The target is an MTH938/NDUFAF3 family protein from Candidatus Legionella polyplacis.

Target sequence: MHINLEYCQKHSIQSYGSNFIKINSVIYKKSLIVNNNTIISNWKVKSIYDINKNNIKPLILHKANIILIGSNNIQISYLNKLKKFFTKKTAIECMSISSACKVFNILLCENRYVSIGIIL

Starting minibinder sequence: NKEVDEIEKLIEKVKKSDDFDEKASLAKKIFKVYKKFLKKFPDKIKDKVYVKFPKKFASLLSYIENPGNKKIQKKSLKDVDLLIKDLVDFAEKN

Every structure and outcome here is a computed prediction, untested by experiment.

The first trial makes the binder mutation Y50F, at a helix 3 tyrosine that grazes target R112. Is the variant predicted to retain less affinity than the template, meaning the best design so far? No, it retains about the same. F50 has no steady target contact, and binder I45 loses its backbone hydrogen bond to target R112. The tyrosine hydroxyl seems dispensable.

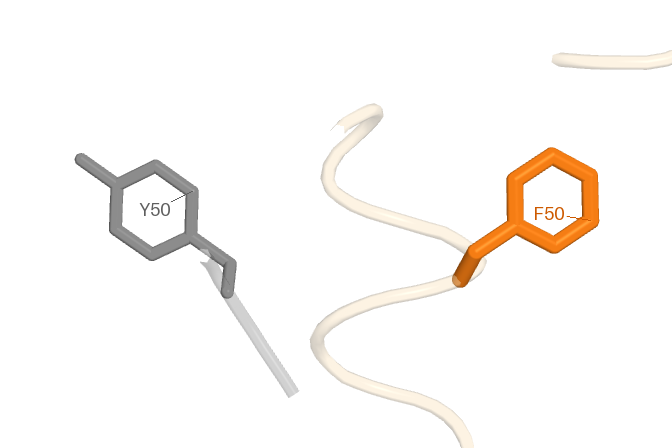
Y50F in the variant's pose, with the old side chain gray and the new one orange; target residues, otherwise blue, are too distant to appear. These views use one predicted model apiece and draw its polar contacts as dashes; the description keeps to bonds found in a majority of the models.

K48A shortens a helix 3 lysine that only brushes target N65. Is this variant a weaker or stronger partner in the model? Much weaker, it appears. No reliable binding pose emerges, and so faint a contact does not explain so large a loss.

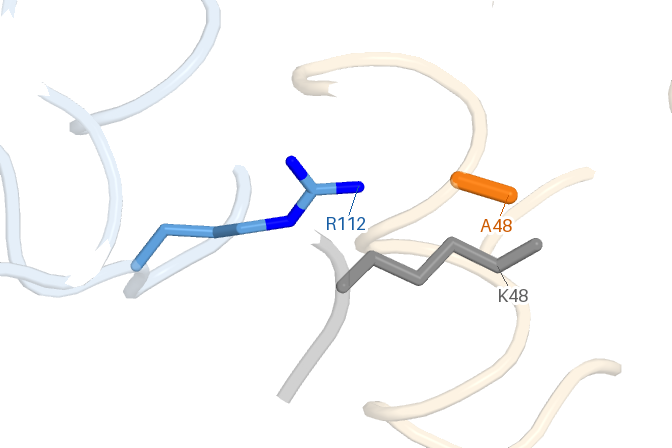
K48A overlaid on the template's pose, with target R112.

P54H replaces a helix 3 proline resting on target I106 and L107. Does predicted binding get worse or better? Most likely neither. H54 keeps both contacts, adds target V103 and hydrogen bonds to target E110, while binder D47 gains a salt bridge with target R112. However, binder Y34 lets go of target E110 and binder F31 of target C109, so gains and losses may cancel.

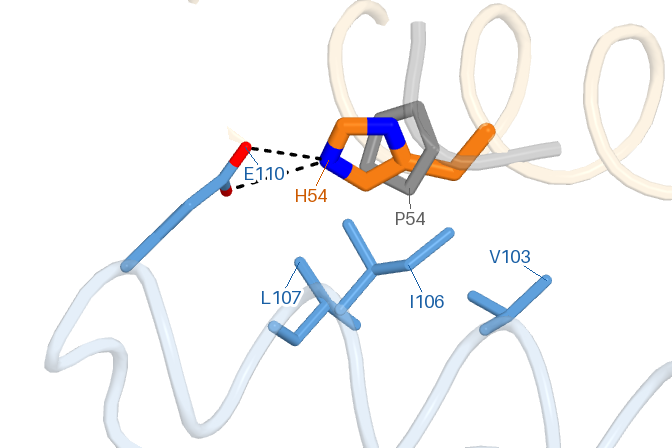
P54H with target V103, I106, L107 and E110.

I45F+E65L alters two binder sites. Loop residue I45 lies against target R112 and makes a backbone hydrogen bond with it. E65, in helix 3, touches target H2, hydrogen bonds to the target's I3 backbone and forms a salt bridge with its K102. Is the variant expected to retain less affinity? Yes, far less, and it has no dependable pose. Leucine cannot supply glutamate's polar bonds, a plausible cause, though F45 may share the blame.

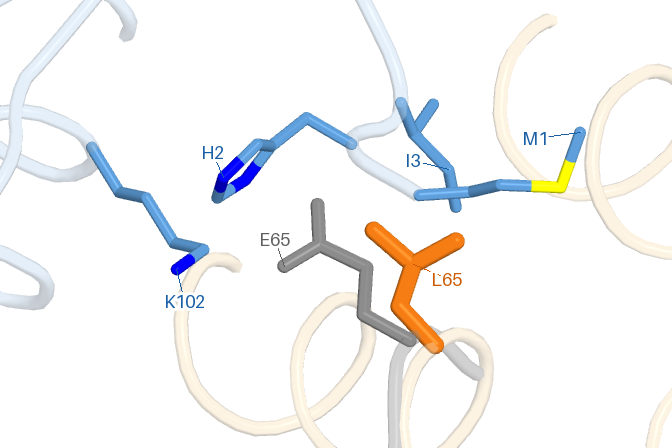
E65L overlaid on the template's pose, with target M1, H2, I3 and K102.

A58W enlarges a helix 3 alanine that sits against target K102. Is the modelled variant a weaker or stronger partner? Far weaker, it appears. The model cannot place it with confidence. Alanine probably lets the binder helix lie close to the target helix, leaving no room for tryptophan.

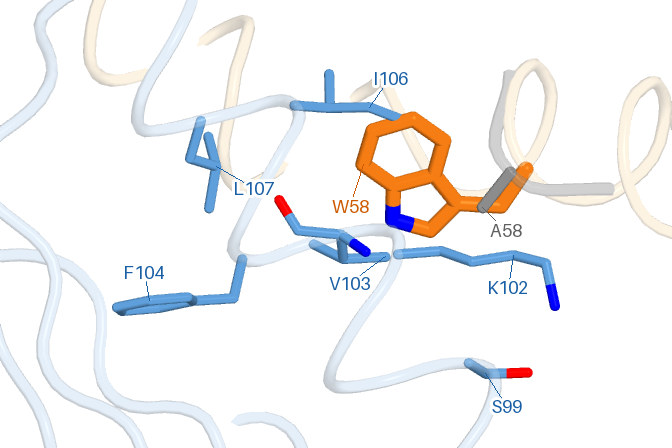
A58W overlaid on the template's pose, with target K102, V103 and I106 among its neighbors.

In F31S+D47Q, the helix 2 phenylalanine covers target L5, I106 and C109, while the helix 3 aspartate has no lasting target contact. Does predicted binding get worse or better? Worse, most likely. S31 reaches only target L5, Q47 finds no steady partner, and binder K35, L38 and I45 lose interactions. Uncovering a hydrophobic patch is a likely cost, but neither mutation is tested alone.

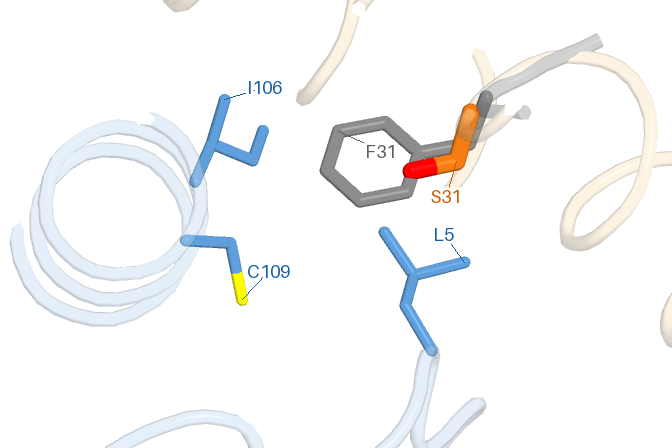
F31S with target L5, I106 and C109.

L38Y+P54M changes a helix 2 leucine lying against target E110 and the proline on target I106 and L107. Does the variant retain less computed affinity? No, about the same. Y38 hydrogen bonds to target R112, and M54 rests on target V103 and I106. As with H54, binder D47 pairs with target R112 while binder Y34 and F31 give up contacts, suggesting another even trade.

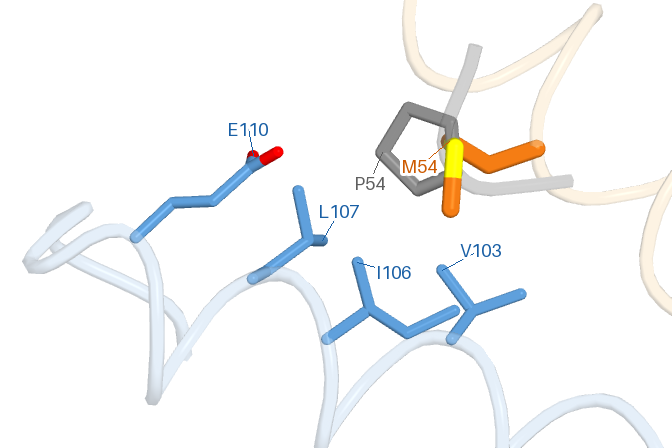
P54M with target V103, I106, L107 and E110.

F31Y+I45N alters the binder's ring on target L5, I106 and C109, along with its loop contact to target R112. Is the variant predicted to be a weaker or stronger partner? Much weaker, it appears. Y31 keeps only target I106, N45 has no steady contact, and binder Y34 and L38 no longer lie against target E110. Both mutations add polarity where nonpolar side chains sat, and either could be responsible.

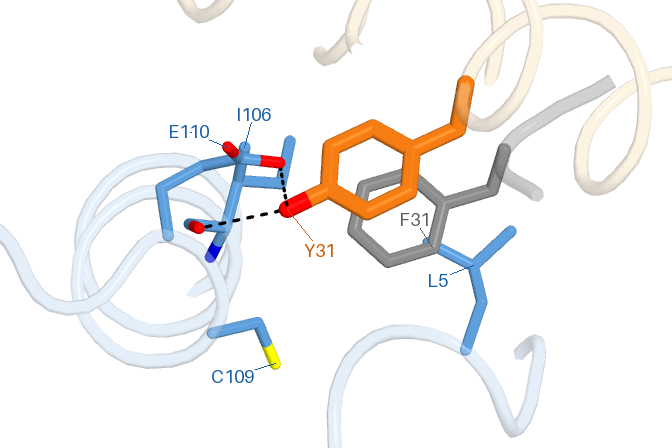
F31Y with target L5, I106, C109 and E110.

In Y34R+S62Y, the helix 2 tyrosine leans on target E110 and hydrogen bonds to it, while the helix 3 serine skims target K102. Does modelled binding get worse or better? Far worse, most likely. R34 forms a salt bridge with target E110, Y62 makes no lasting contact, and binder K35 loses its salt bridge with target E6. The new charge pair does not guarantee a gain, and the contacts leave the size of the drop unexplained.

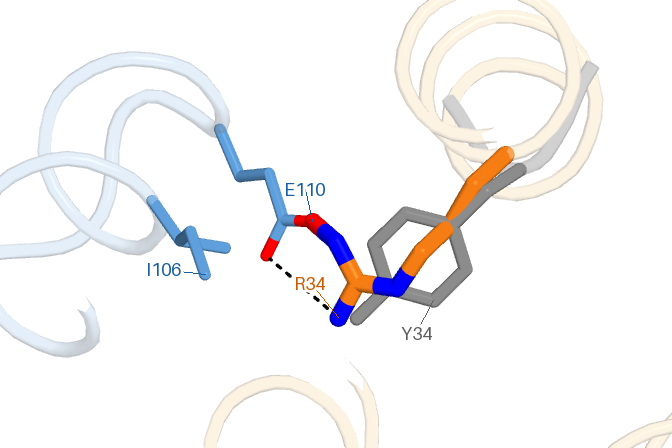
Y34R with target I106 and E110.

K55F+L61F changes two helix 3 residues. K55 forms a salt bridge with target E93 and touches target M95, while L61 nestles among target I3, L5 and K102. Is the variant expected to retain less affinity? Yes, far less. F55 keeps target M95 but cannot pair with the glutamate. F61 keeps the leucine's neighbors, yet binder A24, K35 and V51 lose contacts. The missing charge, the added bulk or both may unsettle the fit.

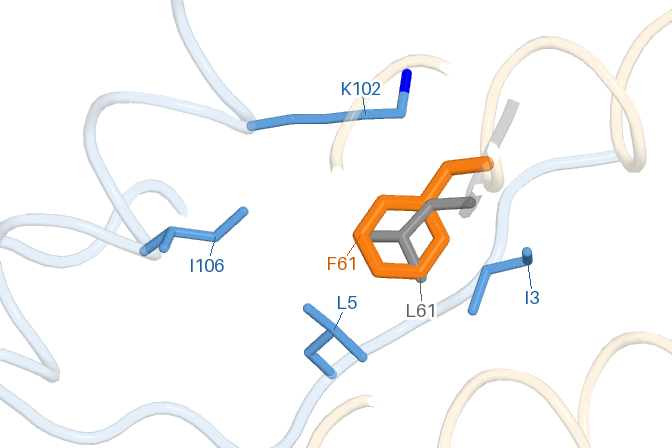
L61F with target I3, L5, K102 and I106.

A24S+A58D replaces two binder alanines, one in helix 2 against target I3 and one in helix 3 against target K102. Is the modelled variant a weaker or stronger partner? Far weaker, it appears, with no trustworthy pose. Aspartate beside a lysine may look attractive, but A58W suggests this site is cramped, and burying a charge is costly. S24 could also contribute.

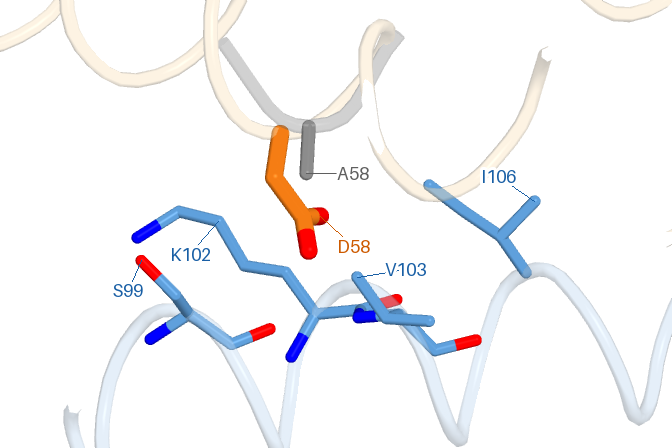
A58D overlaid on the template's pose, with target S99, K102, V103 and I106.

Y50R returns to the binder tyrosine that grazes target R112. Does predicted binding get worse or better? Better, most likely, and this variant becomes the template. R50 lies against target A91, and binder D47 forms a salt bridge with target R112, although the I45 hydrogen bond is lost. Arginine's long, flexible chain may suit this edge better than either aromatic ring. The D47 bridge is an incomplete explanation, since it also appears in variants that bring no gain.

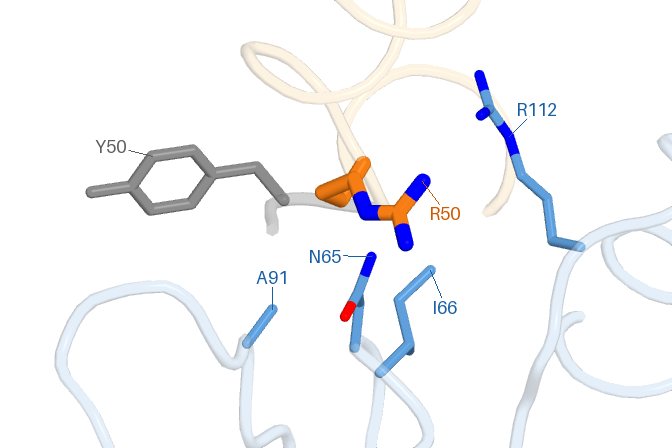
Y50R with target N65, I66, A91 and R112.

P54A+V80I changes the proline on target I106 and L107, plus a helix 4 valine with no steady target contact. Does the variant retain less predicted affinity than the new template? No, it holds more, and both mutations are carried forward. A54 keeps the proline's contacts, and I80 stays off the interface. Binder D47 now touches target I66, while binder K48 reaches target A91 and hydrogen bonds to the target's K88 backbone. Binder Y34 no longer leans on target E110. Alanine may make helix 3 more regular, or isoleucine may improve the binder's own packing; the trial cannot separate them.

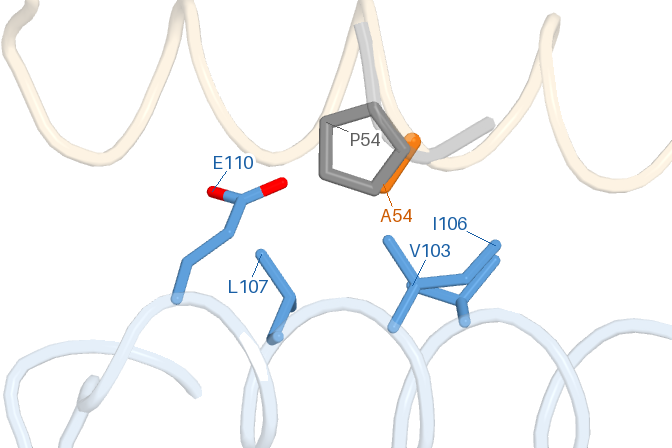
P54A with target V103, I106, L107 and E110.

K35L+E65D alters the helix 2 lysine paired with target E6 and the glutamate bonded to target H2, I3 and K102. Is the variant a weaker or stronger partner in the model? Apparently neither, so the template stays. L35 trades the salt bridge for contact with target C109, and binder I64 slips off target I3. D65 preserves the glutamate's hydrogen bonds and salt bridge, which suggests that the carboxylate matters more than its reach.

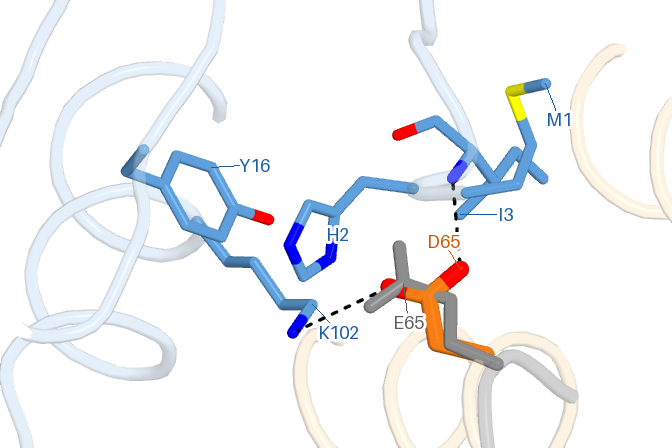
E65D with target M1, H2, I3, Y16 and K102.

A54G+S62D changes the binder alanine on target I106 and L107 and the serine skimming target K102. Does computed binding get worse or better? Most likely neither. G54 only brushes target V103 and I106, while D62 gains a salt bridge with target K102. The bridge may offset the lost packing, or both effects may be small.

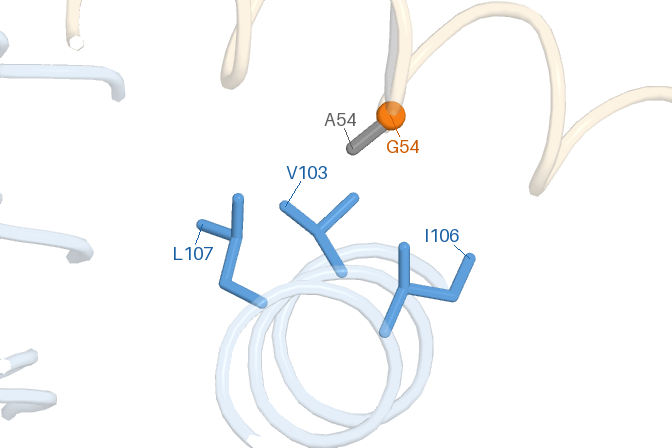
A54G with target V103, I106 and L107.

K28T shortens a helix 2 lysine that rests on target L5 in the current template. Is the variant predicted to retain less affinity? No, about the same. T28 hardly reaches that leucine. The contact seems expendable, perhaps because binder F31 and L61 also cover it.

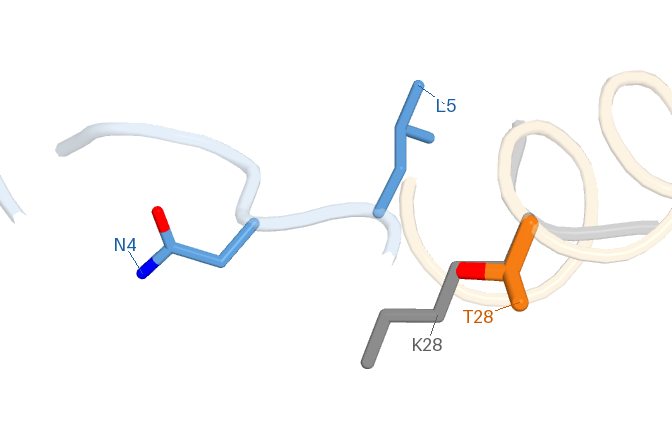
K28T with target N4 and L5.

A27I enlarges a helix 2 alanine in faint contact with target I3 and L5. Is the modelled variant a weaker or stronger partner? Apparently neither. I27 settles against both residues, but binder K28 loses its contact with target L5, so one contact may simply replace another.

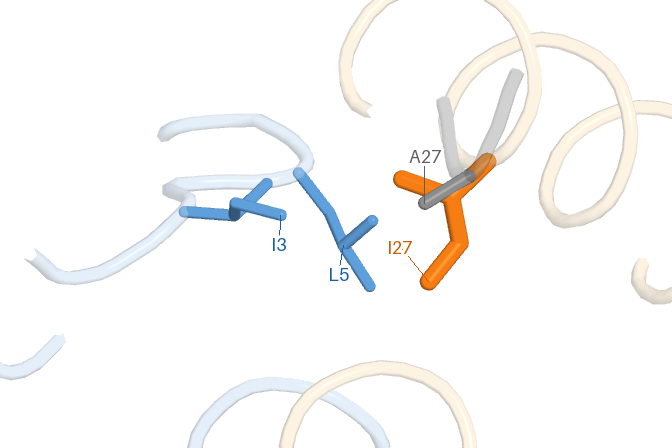
A27I with target I3 and L5.

L61I swaps the binder leucine among target I3, L5 and K102 for its isomer. Does predicted binding get worse or better? Most likely neither. I61 touches the same residues, suggesting that the site accepts either branching pattern at this size.

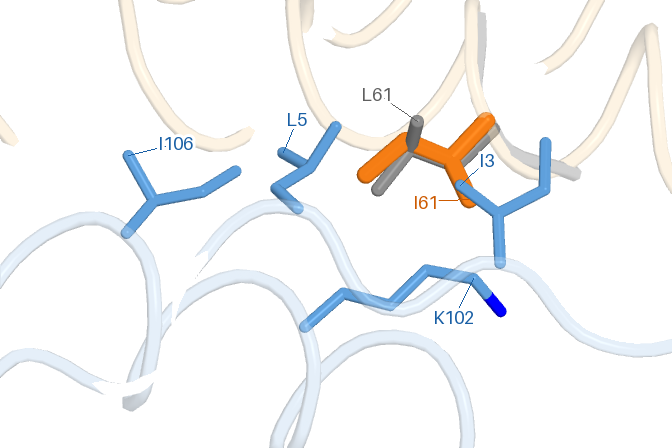
L61I with target I3, L5, K102 and I106.

The best design overall carries Y50R+P54A+V80I and is predicted to bind far better than the starting design, with a confidently modelled interface. In it, binder R50 forms a salt bridge with target E110 and lies against target R112, despite their shared positive charge.

Final sequence: NKEVDEIEKLIEKVKKSDDFDEKASLAKKIFKVYKKFLKKFPDKIKDKVRVKFAKKFASLLSYIENPGNKKIQKKSLKDIDLLIKDLVDFAEKN

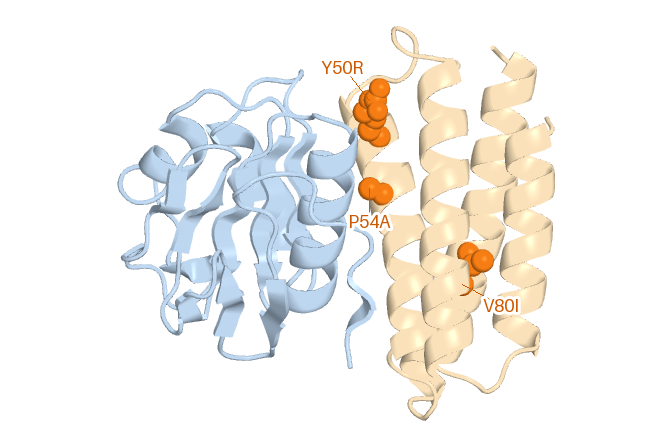
The final complex, with the target pale blue, the binder pale orange and side chains that differ from the start as orange spheres.

For this target, the predictions favor a binder whose helices 2 and 3 cover the hydrophobic target residues I3, L5, I106 and L107. Binder F20, A24, F31, A54, F57, L61 and I64 supply that cover, with V51 on target I66. The preferred choices are phenylalanine at binder position 31, leucine or isoleucine at 61 and, especially, a small alanine at 58. Position 54 is forgiving, with alanine in the best design.

Around that core, the predictions favor a carboxylate at binder position 65 for target H2, the I3 backbone and K102, and lysine at 55 for target E93. Near target A91, E110 and R112, they favor binder D47, K48 and R50, with K48 worth keeping however slight its contact first looks. Binder K28 and K35 appear replaceable.

The clearest things to avoid are bulk at binder position 58 and trimming K48 to alanine. Paired mutations also argue, less directly, against polar residues at 24, 31 or 58, replacing I45, arginine at 34, aromatic rings at 55, 61 or 62, and losing the acid at 65.